# Design review: a minibinder against a bacterial hemerythrin family protein

The target is a hemerythrin family protein from bacteria.

Target sequence: MSDIFKWNDEYLIGIDEIDEQHKRLFSIAATFEQAKTDSQSIKALMEVFRYTREHFTLEEEFMKKVNYPGYYEHEQEHETFIDELNDLVADFDNSLEERDKLIALLAHWVVDHICNSDHLISSFVDTKT

Starting binder sequence: SEEEKAFFKAMLKIYRLLVKKGKIEAADAFIDFFEELANSGDVEFVREFLKKYGISEEEAEYIIEKLEELLQ

The predicted pose of the binder on its target:
């Protein structure tokens, strides 16, 4: 139904392992949006936590590896997302209202964070080399 | 349906607890076997599952106590 979580090559930042994880995050977010049952929704949310943990770990390790000067600010964005996700899921009842809030959070995180914050990492790497 | 919602909230909270404690292999297995764990209705099945994936007996007991609190 929705195209919010459809992958677009314009989202590539040019760092292969990060780009692959971004594609997986889009897929998992789409799975949550398309879930039809409570069981499917909860499993998809667990997958969101799993892939987010894996992605943030990889991205933060990469930022340290390349000495990205914006590391602290970027890490704070990651922590803010996790806090917001935890707040929304604490009383999650799979109602349309709660689903809409989570979809909006995921859309902001998956699309806007990649487009605005993650590109700064690749831009820094490009200037360093 | 209220009981189902409480169950699903409990499972999500247990998953998040496993991750918080750094028990990543167990957390990943919890996702992979979610339907089997959910349909068991058996605290001992969940306890043995946790121990199979490297959770100490002490930690498994703590997690099971939290599960029981959430289901009540």
């Amino acid at each position: 139904m929705s195209d919010i979580f459809k992958w677009n090559d314009e989202y590539l930042i040019g760092i292969d392992e990060i780009d692959e994880q971004h594609k997986r995050l889009f897929s998992i977010a789409a799975t949550f949006e398309q879930a039809k049952t409570d069981s499917q929704s909860i499993k998809a949310l667990m997958e969101v936590f799993r892939y987010t943990r894996e992605h943030f770990t990889l991205e933060e390790e990469f930022m340290k590896k390349v000495n990205y000067p914006g590391y602290y600010e970027h890490e704070q964005e990651h922590e803010t997302f996790i806090d917001e996700l935890n707040d929304l899921v604490a009383d999650f009842d799979n109602s349309l209202e709660e689903r809409d809030k989570l979809i909006a959070l995921l859309a902001h995180w998956v699309v806007d964070h990649i487009c605005n914050s993650d590109h700064l990492i690749s831009s820094f790497v490009d200037t360093k080399t | 349906s209220e009981e189902e919602k409480a169950f699903f909230k409990a499972m999500l909270k247990i998953y998040r607890l496993l991750v918080k404690k750094g028990k990543i292999e167990a957390a990943d297995a919890f996702i992979d076997f979610f339907e089997e764990l959910a349909n068991s209705g058996d605290v001992e099945f969940v306890r043995e599952f946790l121990k199979k994936y490297g959770i100490s007996e002490e930690e498994a007991e703590y997690i099971i106590e939290k599960l029981e609190e959430l289901l009540q």

All structures and outcomes here are computed rather than measured, with each effect judged by comparing predicted interfaces.

## Helices 1 and 2 around target S39 and M46

The first mutant pairs F8->N with M11->K in binder helix 1 and is predicted to be severely damaging against the starting design, which remains the reference. Binder F8 rests against target D38, S39 and I42, while M11 only grazes target M46. The mutant cannot be placed reliably on the target, so its contacts cannot show which mutation is responsible.

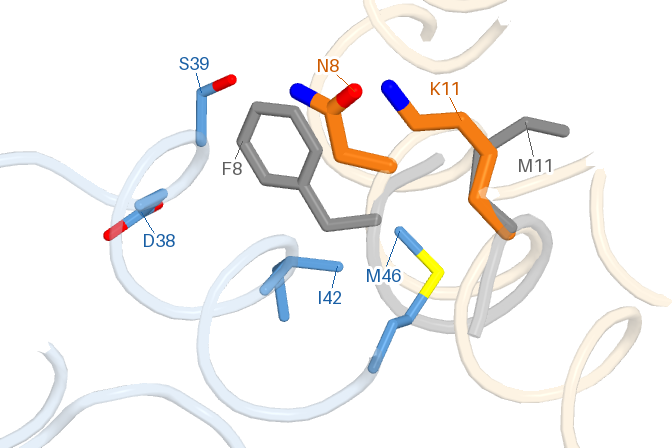
F8->N and M11->K near target D38, S39, I42 and M46, with old side chains gray, new ones orange and target residues blue. Dashes in these pictures mark polar contacts in a single prediction; the text follows the consensus of the predictions, so the two can differ.

F34->Y, in helix 2, is predicted to be tolerated, and the reference stays. Either ring lies against target S39, I42, K43 and M46, which suggests that the added hydroxyl fits but contributes little.

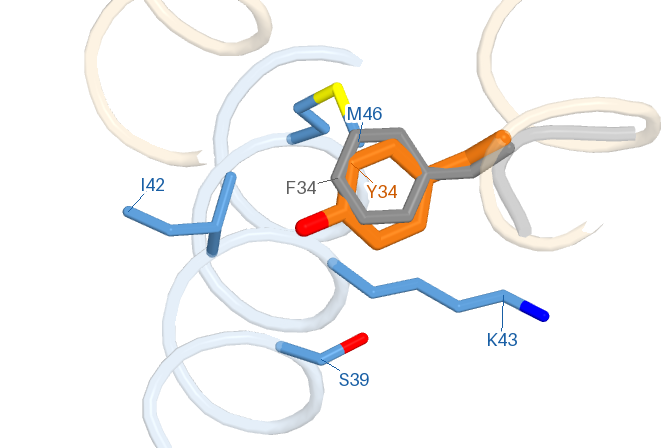
F34->Y beside target S39, I42, K43 and M46.

Combining K5->N and V19->E in helix 1 outperforms the reference in silico. Position 5 trades a hydrogen bond to the backbone of target D93 for one to target D38. Where V19 only brushes target R53, the longer, acidic E19 forms a salt bridge with it, though binder R16 loses contact with target V89. Either new polar link could explain the gain, and both mutations enter the reference.

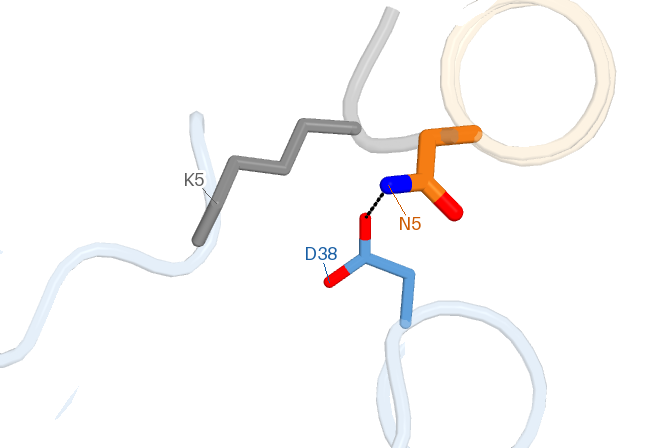
K5->N beside target D38, with the old binder laid onto the new pose.

F8->L with I31->D underperforms by a wide margin in silico and is dropped. Binder L8 keeps contact with target S39 but exchanges D38 for I42 and K43. In helix 2, I31 lies across target M46, E47 and R50, whereas D31 offers only a salt bridge to R50. Binder D28 also switches its bridge from target R53 to R50. Lost nonpolar contact at 31 is a plausible cause, although neither mutation is isolated.

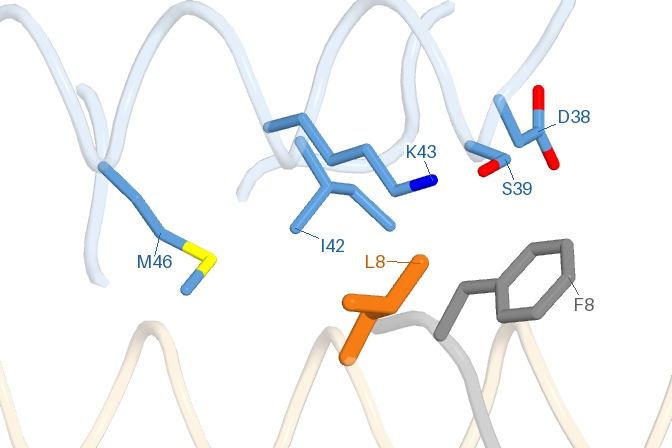
F8->L among target D38, S39, I42, K43 and M46.

On its own, F8->E is predicted to be advantageous, and this mutant becomes the reference. The phenylalanine touches target D38 and S39, while the glutamate rests against S39. These contacts do not explain the gain, but the result indicates that position 8 needs no aromatic ring.

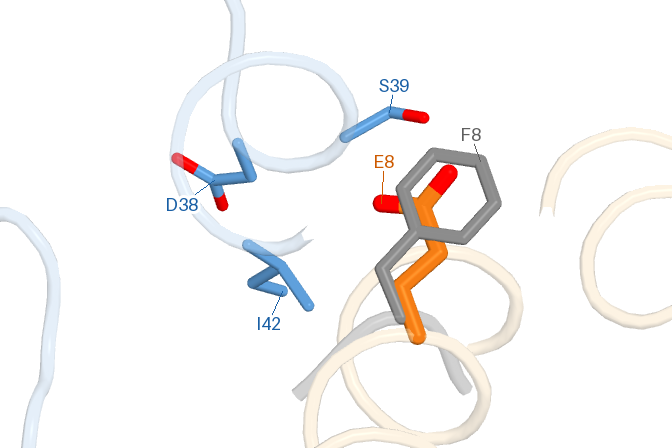
F8->E next to target D38, S39 and I42.

## The surface facing target M46, R50 and R53

The helix 2 pair I31->Y and D32->Y is predicted to be damaging and is not kept. Binder Y31 retains the isoleucine's partners, reaches target K43 and hydrogen-bonds to target E47. However, Y32 gives up the salt bridge to target R50 for a faint contact with K43, and binder Y15 parts from target F49. Those losses, or the added bulk, may outweigh the new contacts.

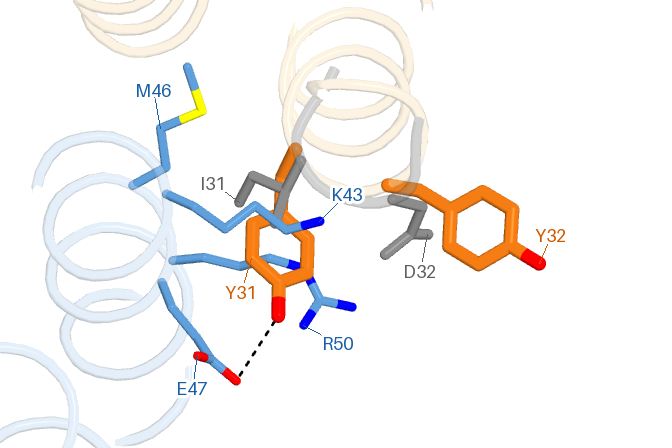
I31->Y and D32->Y facing target K43, M46, E47 and R50.

With D28->E and F34->L, the binder underperforms heavily in silico, so the reference holds. Binder E28 leans on target R50 but loses the salt bridge to R53 and stays near the like-charged target E54. L34 keeps target K43 and M46 but misses S39 and I42. The bridges from binder D32 to target R50 and from binder E35 to target K43 also disappear, so the harm may be spread along helix 2.

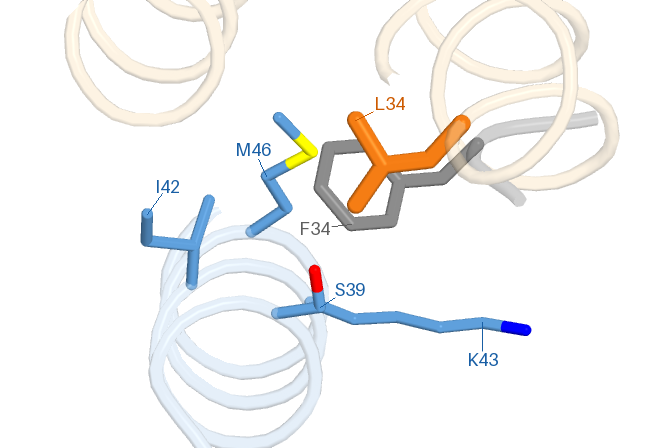
F34->L against target S39, I42, K43 and M46.

The single mutation I31->K is predicted to be severely damaging and is discarded. The isoleucine covers target M46, E47 and R50, while the lysine mutant has no dependable modelled position. Because aspartate here also belongs to a much poorer mutant, a reasonable inference is that this site prefers a nonpolar side chain to either charge.

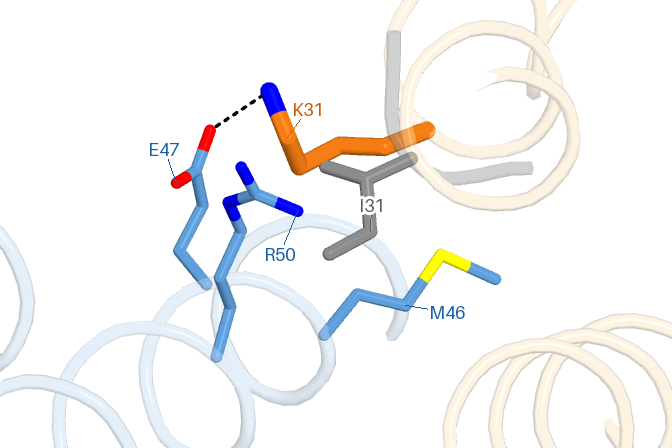
I31->K beside target M46, E47 and R50.

Y15->K in helix 1, together with D28->A, greatly underperforms in silico, and neither is retained. In the reference, Y15 sits against target M46 and F49 and hydrogen-bonds to the target backbone at M46 and R50, while D28 pairs with target R53. The mutant's placement is uncertain. Putting a charge on a nonpolar patch and removing a salt bridge could each contribute.

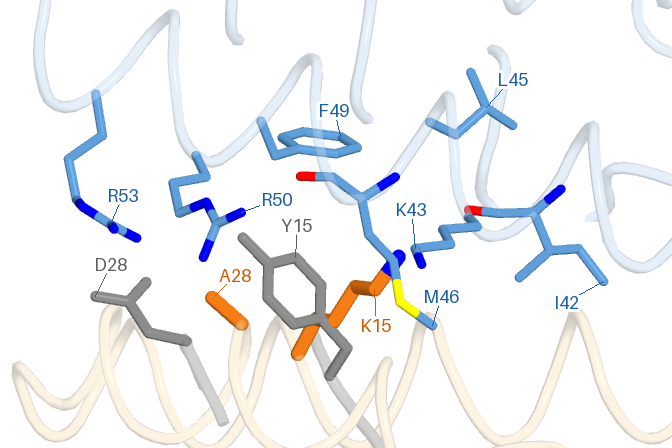
Y15->K and D28->A near target residues including M46, F49, R50 and R53, with the mutant laid onto the earlier design's pose.

## Binder contacts from target D38 to F49

For N5->Q with D32->Y, the predicted effect is strongly damaging, leaving the reference in place. Binder Q5 hydrogen-bonds to the backbone of target D93 instead of to D38, and Y32 merely skims target R50, the aspartate's salt-bridge partner. Helix 1 gains some contacts, including L12 with target F49, but loses the hydrogen bonds from K13 to target A90 and from R16 to target N86. Both this rearrangement and the missing bridge may matter.

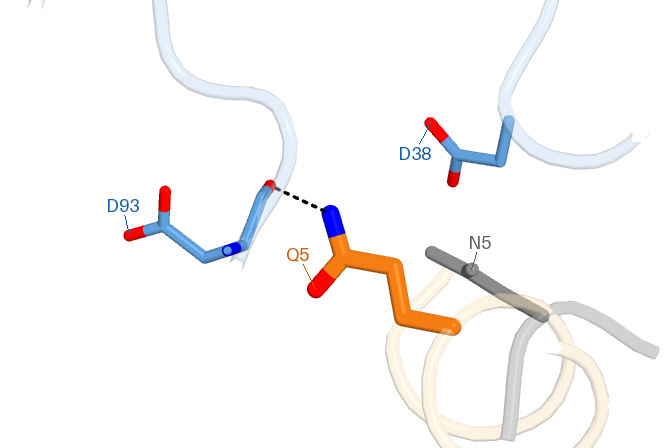
N5->Q with target D38 and D93.

A mutant carrying L12->G and F34->L underperforms sharply in silico and is set aside. In helix 1, L12 rests on target M46, which G12 hardly reaches. L34 keeps target M46 but loses S39, I42 and K43. Both mutations remove nonpolar surface, and glycine can also destabilize a helix, so their effects cannot be separated.

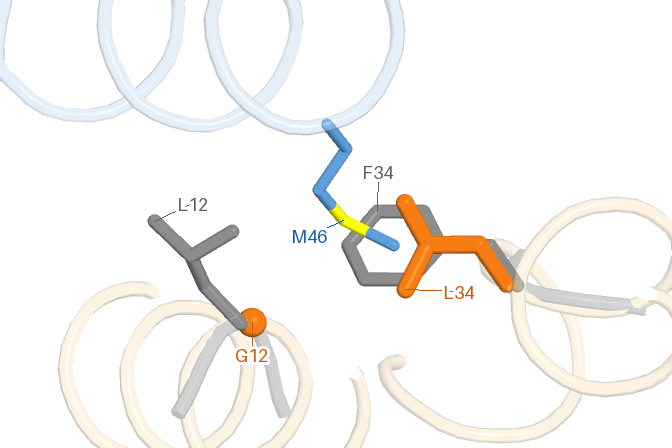
F34->L and L12->G around target M46, with the old binder laid onto the new pose.

K9->R plus Y15->M is predicted to be advantageous, and both join the reference. Position 9, in helix 1, leaves target D93 to form a salt bridge with D38 and lie against I42. M15 gives up the tyrosine's hydrogen bonds but preserves nonpolar contact with target M46 and F49. Binder L12 gains target F49 and V89, and D28 adds a bridge to target R50, while E35 loses some contact with target K43. The new charge pairs and broader nonpolar fit may share the credit.

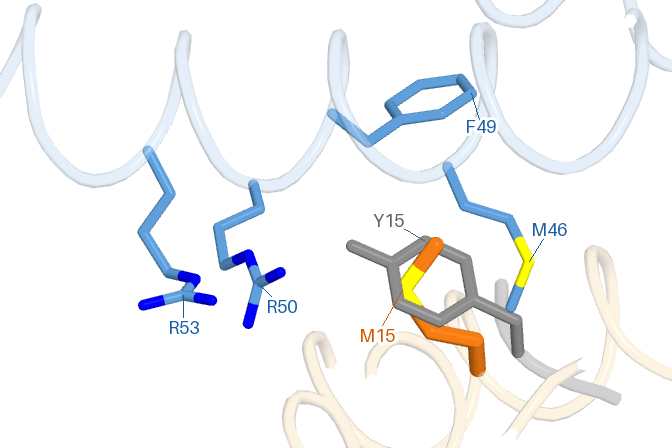
Y15->M among target M46, F49, R50 and R53.

M15->F performs about level with the reference in silico and is not adopted. Like methionine, the ring covers target M46 and F49, suggesting that either nonpolar side chain serves. Changes elsewhere may cancel: binder K13 gains a salt bridge to target D91, while L12 loses target F49 and V89 and D28 loses its bridge to target R50.

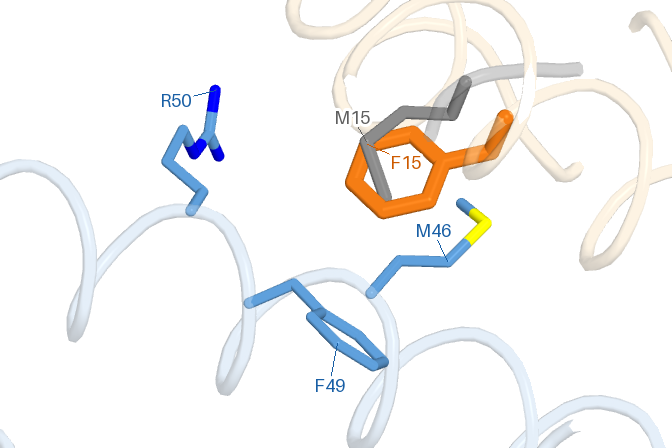
M15->F beside target M46, F49 and R50.

## The charged edges of the interface

Introducing E8->I and D28->R is predicted to be highly damaging, and the reference is unchanged. Binder E8 touches target S39 near the like-charged D38, and D28 bridges target R50 and R53. No trustworthy complex emerges for the mutant. Repulsion between R28 and those arginines is a likely factor, though I8 may contribute too.

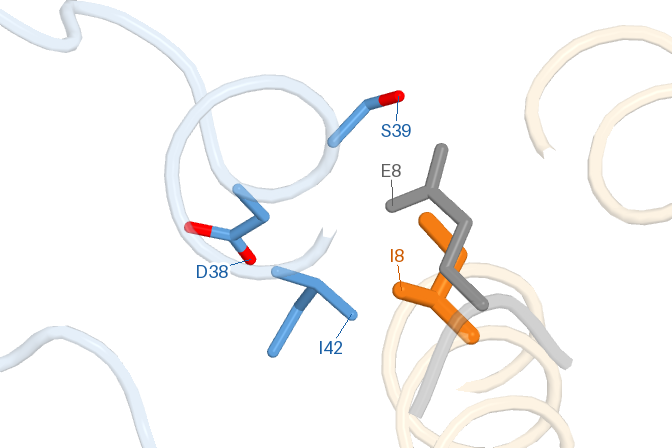
E8->I near target D38, S39 and I42.

E19->A combined with F34->L underperforms drastically in silico and goes no further. Alanine cannot make the salt bridge from E19 to target R53, and leucine replaces the ring spanning target S39, I42, K43 and M46. The new contacts are uncertain because the binder has no reliable placement. Every mutant with L34 fares much worse, but each carries another mutation, so the case against leucine is indirect.

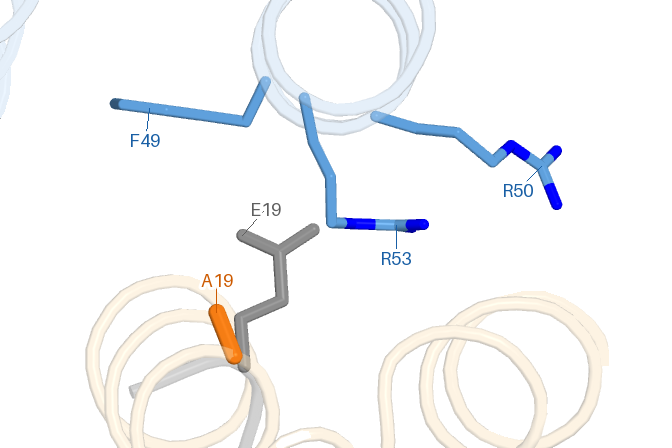
E19->A near target F49, R50 and R53, with the mutant laid onto the earlier design's pose.

## The nonpolar center and its periphery

Together, M15->F and E59->L are predicted to be tolerated, without displacing the reference. F15 keeps the methionine's contacts with target M46 and F49, and position 59, in binder helix 4, has no consistent target partner in either form. Binder R9 loses target I42, L12 loses target F49 and D28 loses its bridge to target R50, at no evident net cost.

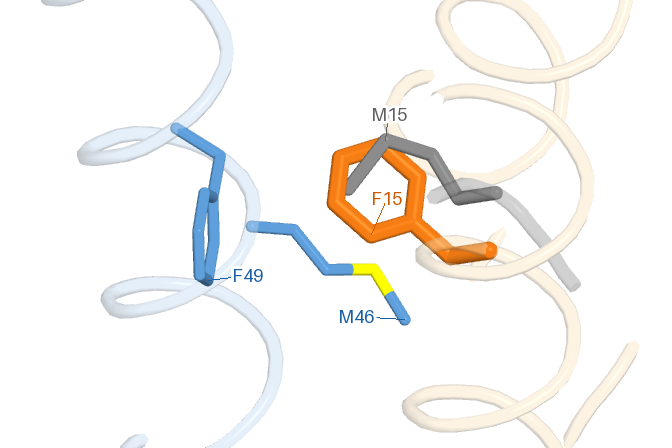
M15->F against target M46 and F49.

K20->Q with F34->Y roughly matches the reference in silico, and neither is carried forward. In helix 1, K20 has no lasting contact and Q20 just grazes target N86. Y34 meets target S39, I42, K43 and M46 as phenylalanine does, which may explain the similar outcome, even though binder R9 loses target I42 and D28 loses its bridge to target R50.

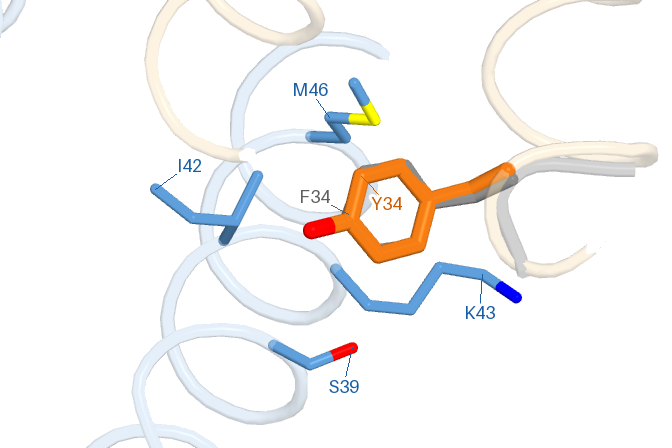
F34->Y in the double mutant, with target S39, I42, K43 and M46.

Applied alone to the same reference, F34->Y is predicted to be tolerated, and F34 stays. The ring keeps its partners, while the same R9 and D28 contacts lapse. The resemblance to the preceding mutant suggests that K20->Q has little effect.

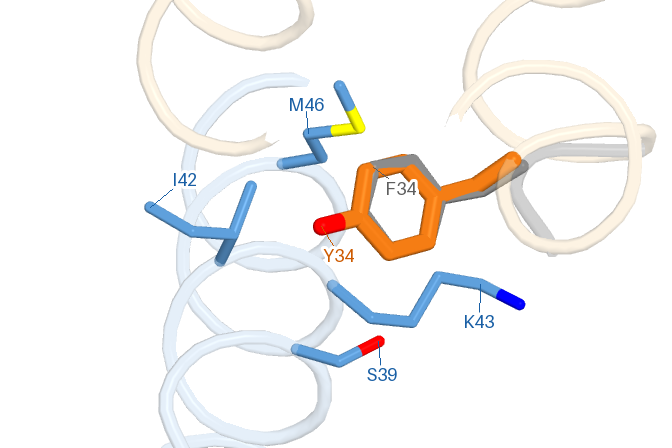
F34->Y alone, with target S39, I42, K43 and M46.

## The interface as a whole

The best design is the reference established by K9->R and Y15->M, which also carries K5->N, F8->E and V19->E. It far outperforms the starting design in silico, and its interface is predicted with confidence.

Final binder sequence: SEEENAFERAMLKIMRLLEKKGKIEAADAFIDFFEELANSGDVEFVREFLKKYGISEEEAEYIIEKLEELLQ

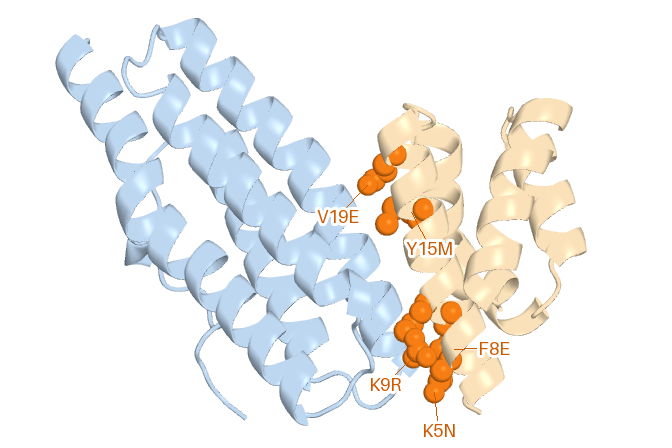
The whole final complex, with the target pale blue, the binder pale orange and side chains that differ from the start as orange spheres.

The predictions favor a nonpolar center over target I42, M46 and F49, supplied by binder L12, M15, I31 and F34. Isoleucine does best among the residues tried at 31. Position 15 accepts methionine or phenylalanine, and position 34 accepts phenylalanine or tyrosine.

Around that center, they favor complementary polar groups. Acidic binder residues at 19, 28, 32 and 35 meet the target's basic R53, R50 and K43, while binder N5 and R9 engage target D38. Binder K13 and R16 hydrogen-bond to the target's A90 backbone and N86, though neither position is tested by mutation. Glutamate is preferred to phenylalanine at binder position 8, for reasons the contacts leave open.

The clearest thing to avoid is lysine at binder position 31. Paired mutations also argue, less directly, against aspartate at 31, glycine at 12, lysine at 15, leucine at 34, and replacing the binder's E19, D28 or D32 opposite the target's arginines.